Client: A proline sits between a threonine and a leucine in a loop at this site on ParE, a plasmid stabilization protein from Hyphomicrobiales. I have an 88-residue minibinder for it.

Target: MTKFTPTAAAFIRKERSYLIGNSRAAARRFVEDIGSVVRMLNEYPQAGAELDLLKGTPLQGVRRWVKGNYTFDYELDAEGEAVVILVRHHAQDDPFLTYEPDDNEDCDP

Starting binder: SAFKREIKQIIEILKEKLKHLSPEAREFLEKFFAKVEEILEEEDREEALKRLNDLIDEYARLASSMDDSAVRAVVELLRKLVSQADSN

Here is the predicted structure of the unmutated complex.
């Protein structure tokens, strides 16, 4: 089962509250996107891209998945289950994606 | 810029993954990260990279006197990131 660190969970709660106050449609999409990522990571925890640059470093094994306007940095625990470390808003004004050699190809809604 | 964003993102992840370190190691790394983030405010990319390399050399020397391999590995990770940015 996919787990979230306290930091990642706090971001999700704060972002949801912010979106509810601004756009119910955006809040609905955010909740749907979180659910989609959780389902995907429950079945395919290894699907997120791992960067060669991080091999042999303290971040070895950190993976990235993009869904909607958000980036999910996660790792696998000892049982091979996903642990989401950080959730961030994807910058819309930056055309470069620094950690995504792979697209989100194994999304299973 | 892309390299500044990447380094800032890496620092955020490191802070999460390294919460278990001793208070001394965490304080050392927080000071290191703060200086890195200060240098990233430099608008001139080449000047920022030069200052980052100098900082990394300084902190690598300081880390060699510490008995914590994670601290040394973090400094070396930042060196790799800066080296990758410099090669583009």
């Amino acid at each position: 089962m996919t787990k979230f660190t306290p930091t990642a969970a706090a971001f999700i709660r704060k972002e949801r509250s912010y979106l509810i106050g601004n756009s119910r449609a955006a809040a609905r999409r955010f909740v749907e996107d979180i659910g989609s990522v959780v389902r995907m990571l429950n079945e395919y925890p290894q699907a997120g891209a791992e960067l060669d640059l991080l091999k042999g470093t303290p971040l070895q094994g950190v993976r990235r998945w993009v869904k909607g306007n958000y980036t999910f940095d996660y790792e696998l625990d000892a049982e091979g289950e996903a642990v989401v470390i950080l959730v961030r808003h994807h910058a819309q004004d930056d055309p470069f994606l620094t950690y995504e050699p792979d697209d989100n190809e194994d999304c299973d809604p | 810029s892309a390299f500044k964003r990447e380094i800032k993102q890496i620092i955020e992840i490191l802070k999460e993954k390294l919460k278990h370190l001793s208070p001394e190691a965490r304080e050392f790394l927080e000071k290191f990260f703060a200086k890195v983030e200060e240098i990233l405010e430099e608008e001139d990319r080449e000047e920022a990279l030069k200052r980052l390399n100098d900082l990394i050399d300084e902190y690598a020397r300081l880390a060699s006197s510490m008995d914590d391999s994670a601290v040394r590995a973090v400094v070396e990770l930042l060196r790799k990131l800066v080296s990758q940015a410099d090669s583009n």

Consultant: That is target P58. Binder helix 4 lies along its loop, while helix 1 reaches the neighbouring strands. All structures and outcomes here are computed predictions, with no assay behind them.

Client: What about L14F, E16S, V74I and L77N in the binder? L14 touches target L59, E16 hydrogen-bonds to target T7 and touches I85, V74 grazes P58, and L77 covers T57, P58 and L59.

Consultant: The design ranks lower, with no reliable pose. Asparagine may suit that greasy loop poorly, but four substitutions share the blame.

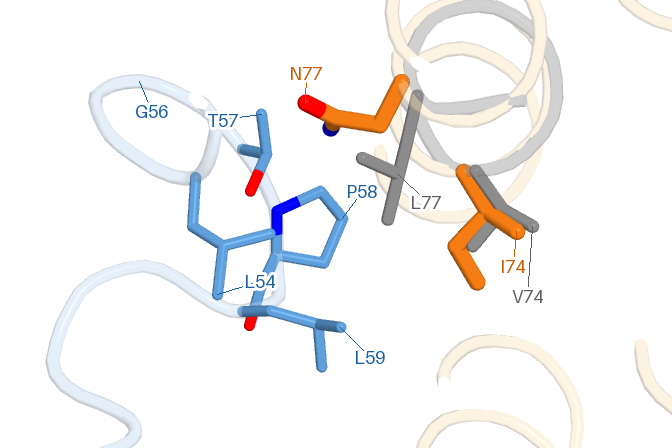
L77N and V74I overlaid on the earlier pose near target T57, P58 and L59, with old side chains gray, new ones orange and target residues blue. Here and below, any dashes link polar atoms that lie close in one sampled model; the text follows the consensus of the predictions, so the two can differ.

Client: And K17W? The lysine lies against target L59, V62 and I85 and forms a salt bridge with E75.

Consultant: The predicted effect is negative, and the placement becomes uncertain. Tryptophan adds bulk and cannot supply the charge that target E75 probably favors.

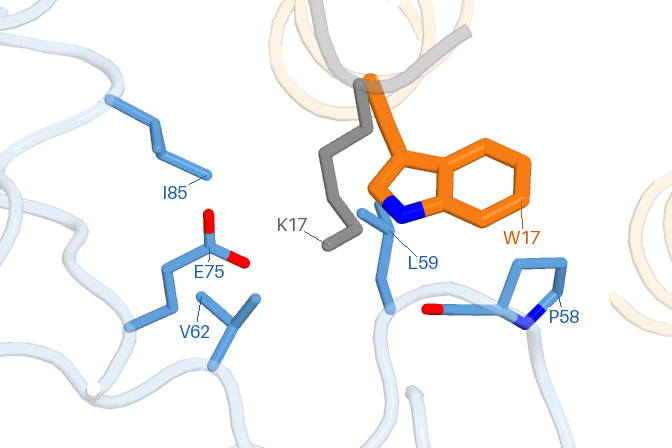
K17W beside target L59, V62, E75 and I85.

Client: How about I10L with E16D? I10 rests on target L59, and E16 bonds to target T7.

Consultant: The pair underperforms in silico, leaving no dependable pose. The shorter aspartate might not reach T7, though the reshaped position 10 could also matter.

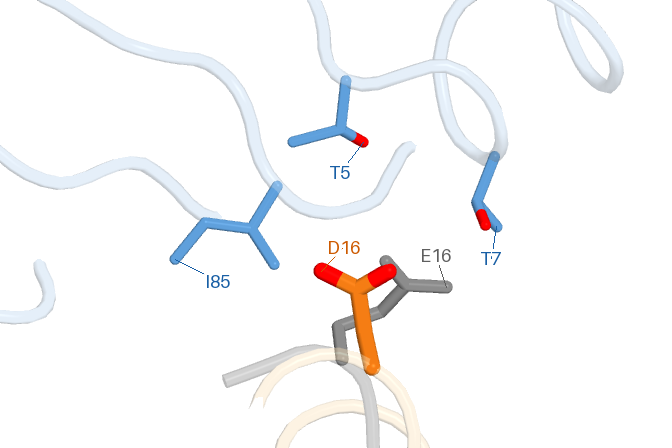
E16D overlaid on the earlier pose near target T5, T7 and I85.

Client: What if K17, the partner of target E75, becomes methionine?

Consultant: K17M is predicted to be harmful, with no trustworthy pose. Methionine keeps a long, flexible chain, so missing charge is a plausible explanation for both replacements here.

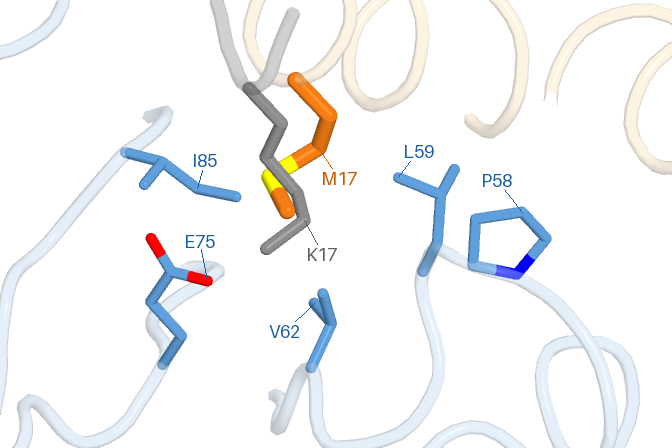
K17M beside target L59, V62, E75 and I85.

Client: Take I13E and K19V. I13 contacts target L59, V62 and D73, while K19, in a binder loop, brushes target T7.

Consultant: The modelled interaction gets weaker, and the binder finds no convincing position. I suspect the cost of an acid among hydrophobic residues and beside target D73, but K19V may contribute.

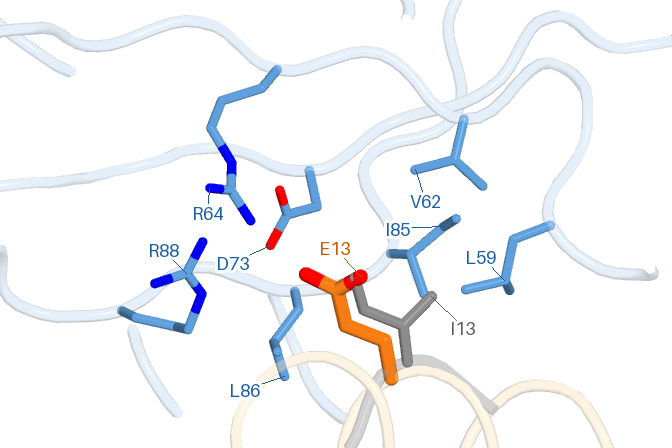
I13E overlaid on the earlier pose near target L59, V62 and D73.

Client: And Q9K with E12D? Q9 leans on target R88, and E12 just reaches target L86.

Consultant: This ranks lower, without a settled pose. Lysine may be repelled by the arginine, though the substitutions cannot be separated.

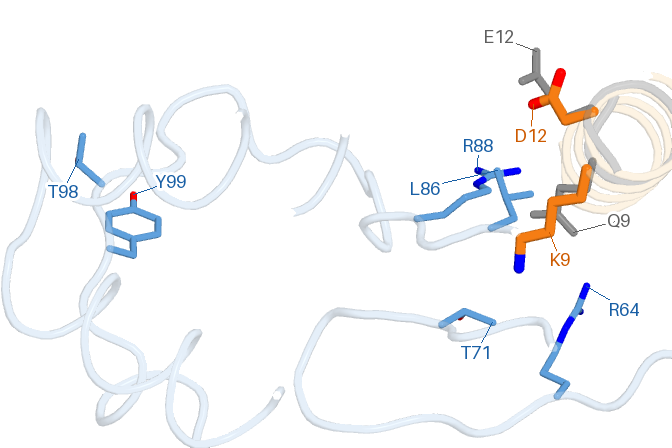
Q9K and E12D near target R64, L86 and R88.

Client: What about I10M and A70I? I10 touches target L59, while A70 on helix 4 has no lasting contact.

Consultant: The predicted effect is positive, and this becomes the reference. The binder shifts: M10 meets target L54, I70 meets P58, and binder L77 gains L53 and L54 while leaving T57. Better coverage of this hydrophobic patch probably helps, through either substitution or both.

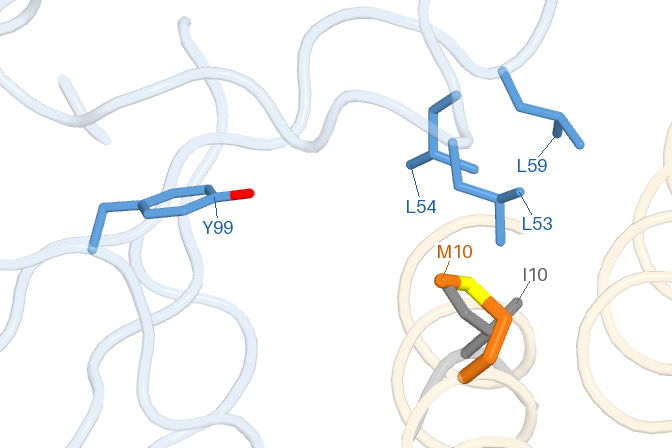
I10M near target L53, L54 and L59.

Client: From there, Q9Y and I13L? Q9 touches target R88, and I13 now contacts target V62, D73 and L86.

Consultant: They are predicted to be harmless, but no advance, so the reference stays. Y9 keeps R88, adds target R64 and hydrogen-bonds to D73, while L13 trades V62 for L59. The pose moves and binder I70 leaves P58, so gains may cancel losses.

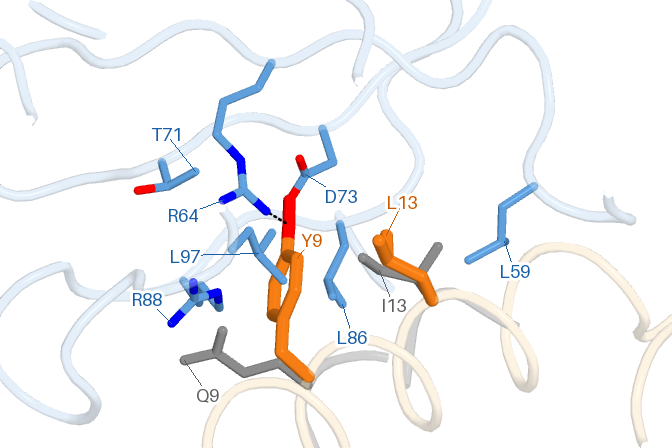
Q9Y and I13L near target L59, R64, D73, L86 and R88.

Client: Consider L18Y and K80Y. L18 sits against target L59, and K80 against target L53.

Consultant: The modelled interaction gets much weaker, with no credible pose. Two large rings may crowd those leucines, but that is a guess.

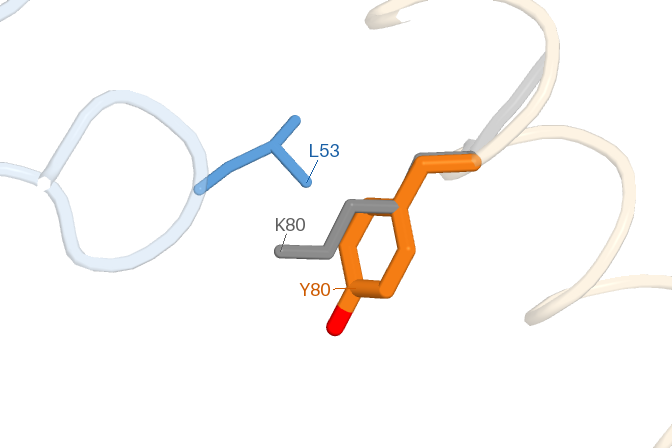
K80Y overlaid on the earlier pose beside target L53.

Client: And Q9T, I13K, L18I and Q84I? The original residues touch, respectively, target R88, the V62, D73 and L86 cluster, L59, and the fringe of L53.

Consultant: That design underperforms badly in silico and cannot be placed reliably. Charge at binder position 13 is again a suspect, though three other substitutions cloud the picture.

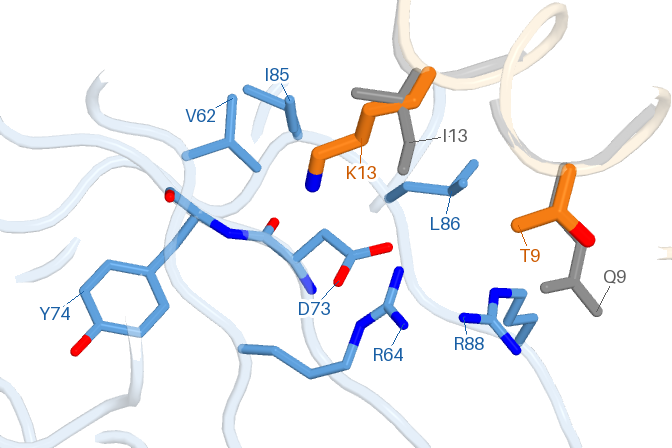
I13K and Q9T overlaid on the earlier pose near target V62, D73, L86 and R88.

Client: What about K31E and L77I? K31 on helix 2 makes no steady contact, while L77 rests on target L53 and L54.

Consultant: This ranks far higher and is the new reference. I77 keeps both leucines and adds target T57 and L59, and binder M10 gains L53. Isoleucine's branching seems to fit the patch well. E31 remains off the interface, though an indirect contribution is possible.

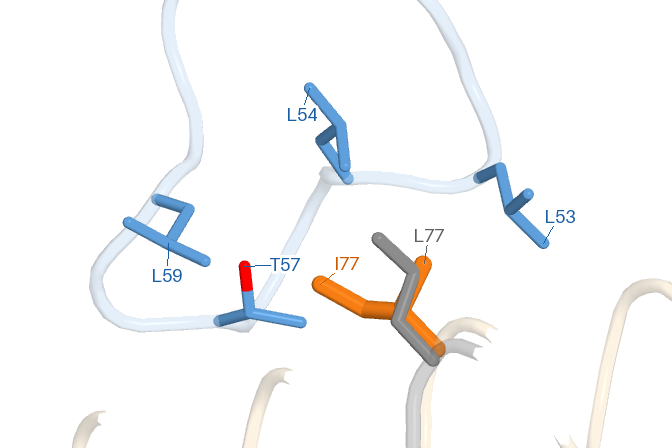
L77I among target L53, L54, T57 and L59.

Client: Suppose E16K comes alone, replacing the glutamate that hydrogen-bonds to target T7 and touches I85.

Consultant: The predicted effect is strongly negative. K16 holds no steady contact, the pose shifts, and binder Q9 and I77 lose target R88 and L53, respectively. Lysine cannot accept a hydrogen bond, so the glutamate probably anchors helix 1.

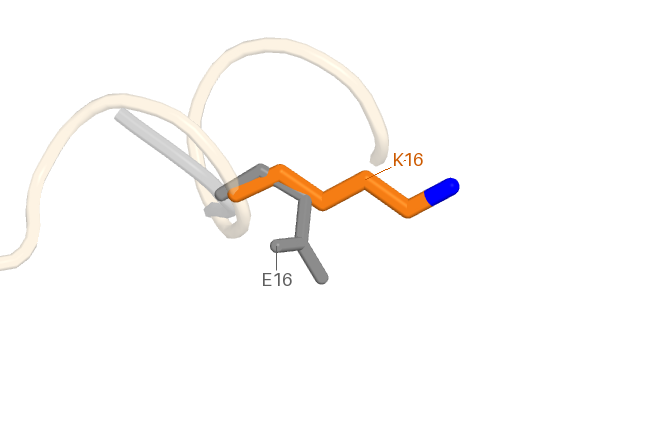
E16K with the old binder overlaid on the new pose, where no target residue is near enough to draw.

Client: And E16K alongside E12H, K19L and I70F? Besides E16's bond, E12 grazes target L86, K19 grazes T7, and I70 contacts P58 and L59.

Consultant: Together they are predicted to be very harmful. In a shifted pose, K16 touches only target I85, H12 and L19 make no lasting contact, and F70 keeps both partners. Binder M10 also leaves target L54. Losing the T7 bond again is a likely cause.

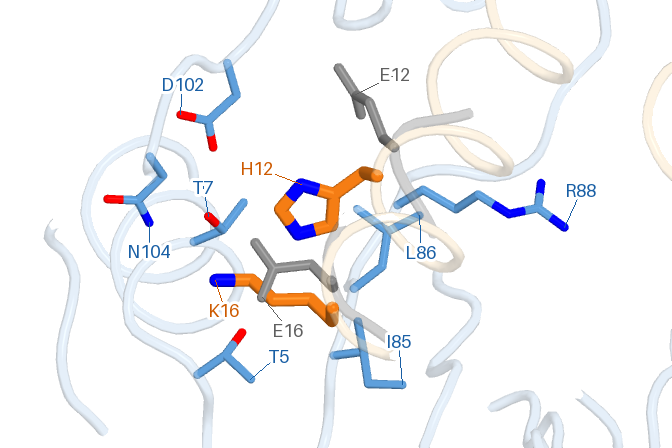
E16K and E12H near target T7, I85, L86 and R88.

Client: How do E12Y and L81I fare? E12 skims target L86, and L81 touches target L53.

Consultant: They rank lower. Y12 settles against L86 and I81 keeps L53, but binder I77 loses L53. The added contact may not repay that disturbance.

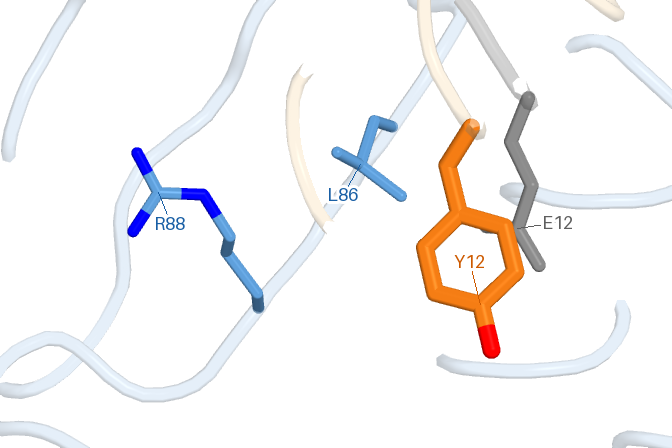
E12Y beside target L86 and R88.

Client: What about trimming I13, which contacts target V62 and L86, with I13V?

Consultant: The modelled interaction is essentially unchanged, and the reference stands. V13 touches target L51 and V62, and binder E12 gains a salt bridge to target R88, while binder I77 loses L53 and L59. Position 13 seems to tolerate modest aliphatic variation.

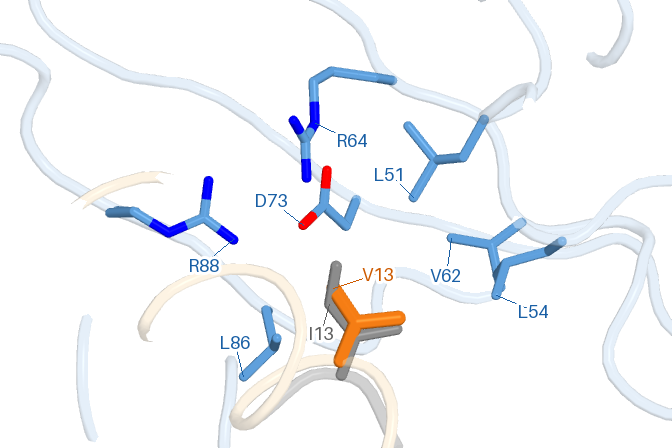
I13V near target L51, V62 and L86.

Client: And L18T? By now that leucine only brushes target L59.

Consultant: It outperforms the reference in silico and replaces it. T18 has no steady target contact, so the contacts do not explain the gain.

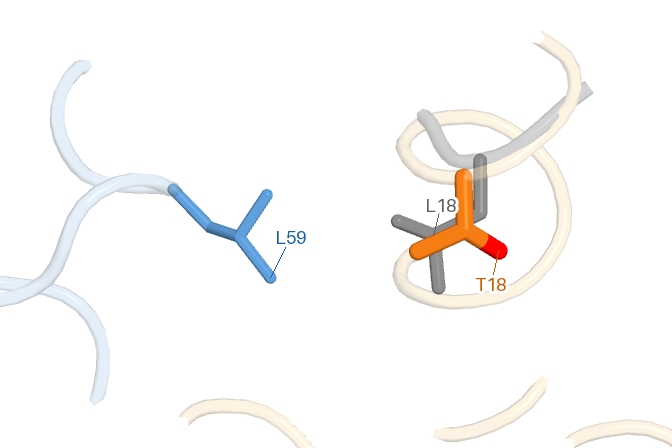
L18T near target L59.

Client: Take A2V and I77A. A2 makes no regular contact, while I77 spans target L53, L54, T57 and L59.

Consultant: The modelled interaction gets weaker. V2 stays clear, and A77 only skims L53 and L54. Binder A73 and V74 pick up L59, but probably cannot make up for the missing isoleucine.

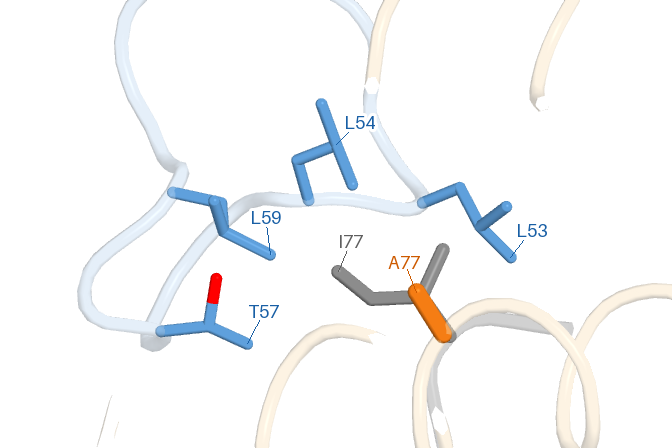
I77A near target L53, L54, T57 and L59.

Client: What about E6Q, S69E, V74A and L81A? E6 and S69 lack steady contacts, V74 grazes target L59, and L81 rests on target L53.

Consultant: The set is predicted to be helpful and is carried forward. E69 reaches target P58, Q6 stays clear, and both alanines touch only lightly. Binder E12 bridges to target R88, and binder Q84 takes over L53 from K80. Smaller side chains may let helix 4 settle, but no single substitution earns the credit.

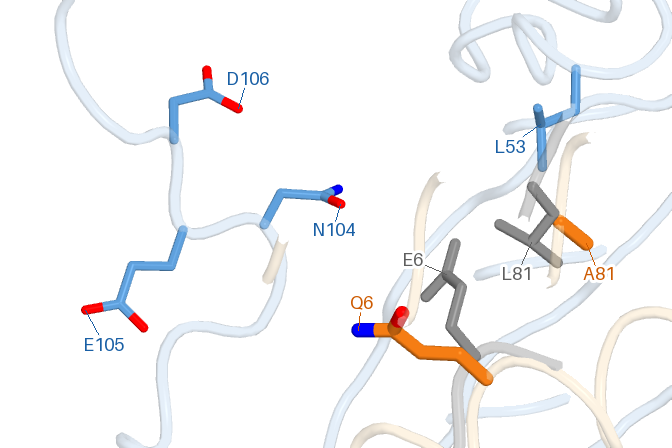
L81A and E6Q with target L53, N104, E105 and D106.

Client: Which design is best overall?

Consultant: That one, which ranks far higher than the start and has a confidently predicted interface. It carries E6Q, I10M, L18T, K31E, S69E, A70I, V74A, L77I and L81A.

Final binder: SAFKRQIKQMIEILKEKTKHLSPEAREFLEEFFAKVEEILEEEDREEALKRLNDLIDEYARLASSMDDEIVRAAVEILRKAVSQADSN

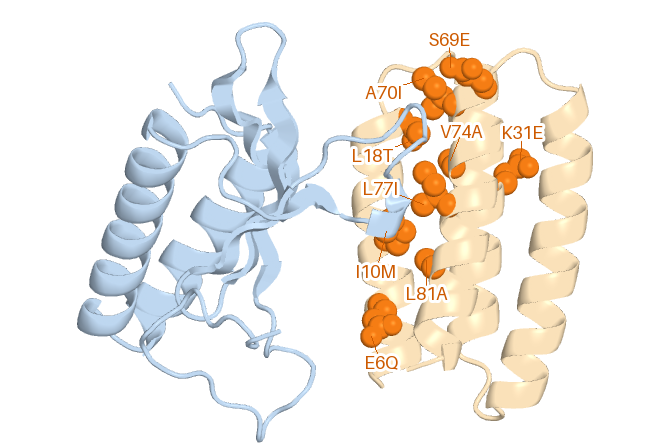
The final complex, with the target pale blue, the binder pale orange and the substituted side chains as orange spheres.

Client: So what does this target want?

Consultant: The predictions favor hydrophobic cover for target L53, L54 and the T57 to L59 loop, supplied by binder M10, I70 and I77, although each arrives with another substitution. On helix 1, they favor glutamate at 16 for target T7, lysine at 17 for target E75, and an aliphatic residue at 13. Binder Q9 and E12 meet target R88, while positions 18, 74 and 81 accept small residues.

The clearest things to avoid are reversing the charge at binder position 16 and removing it at 17. Combined substitutions also caution against charge at 13, a tiny or polar residue at 77, and tyrosines at 18 and 80 together.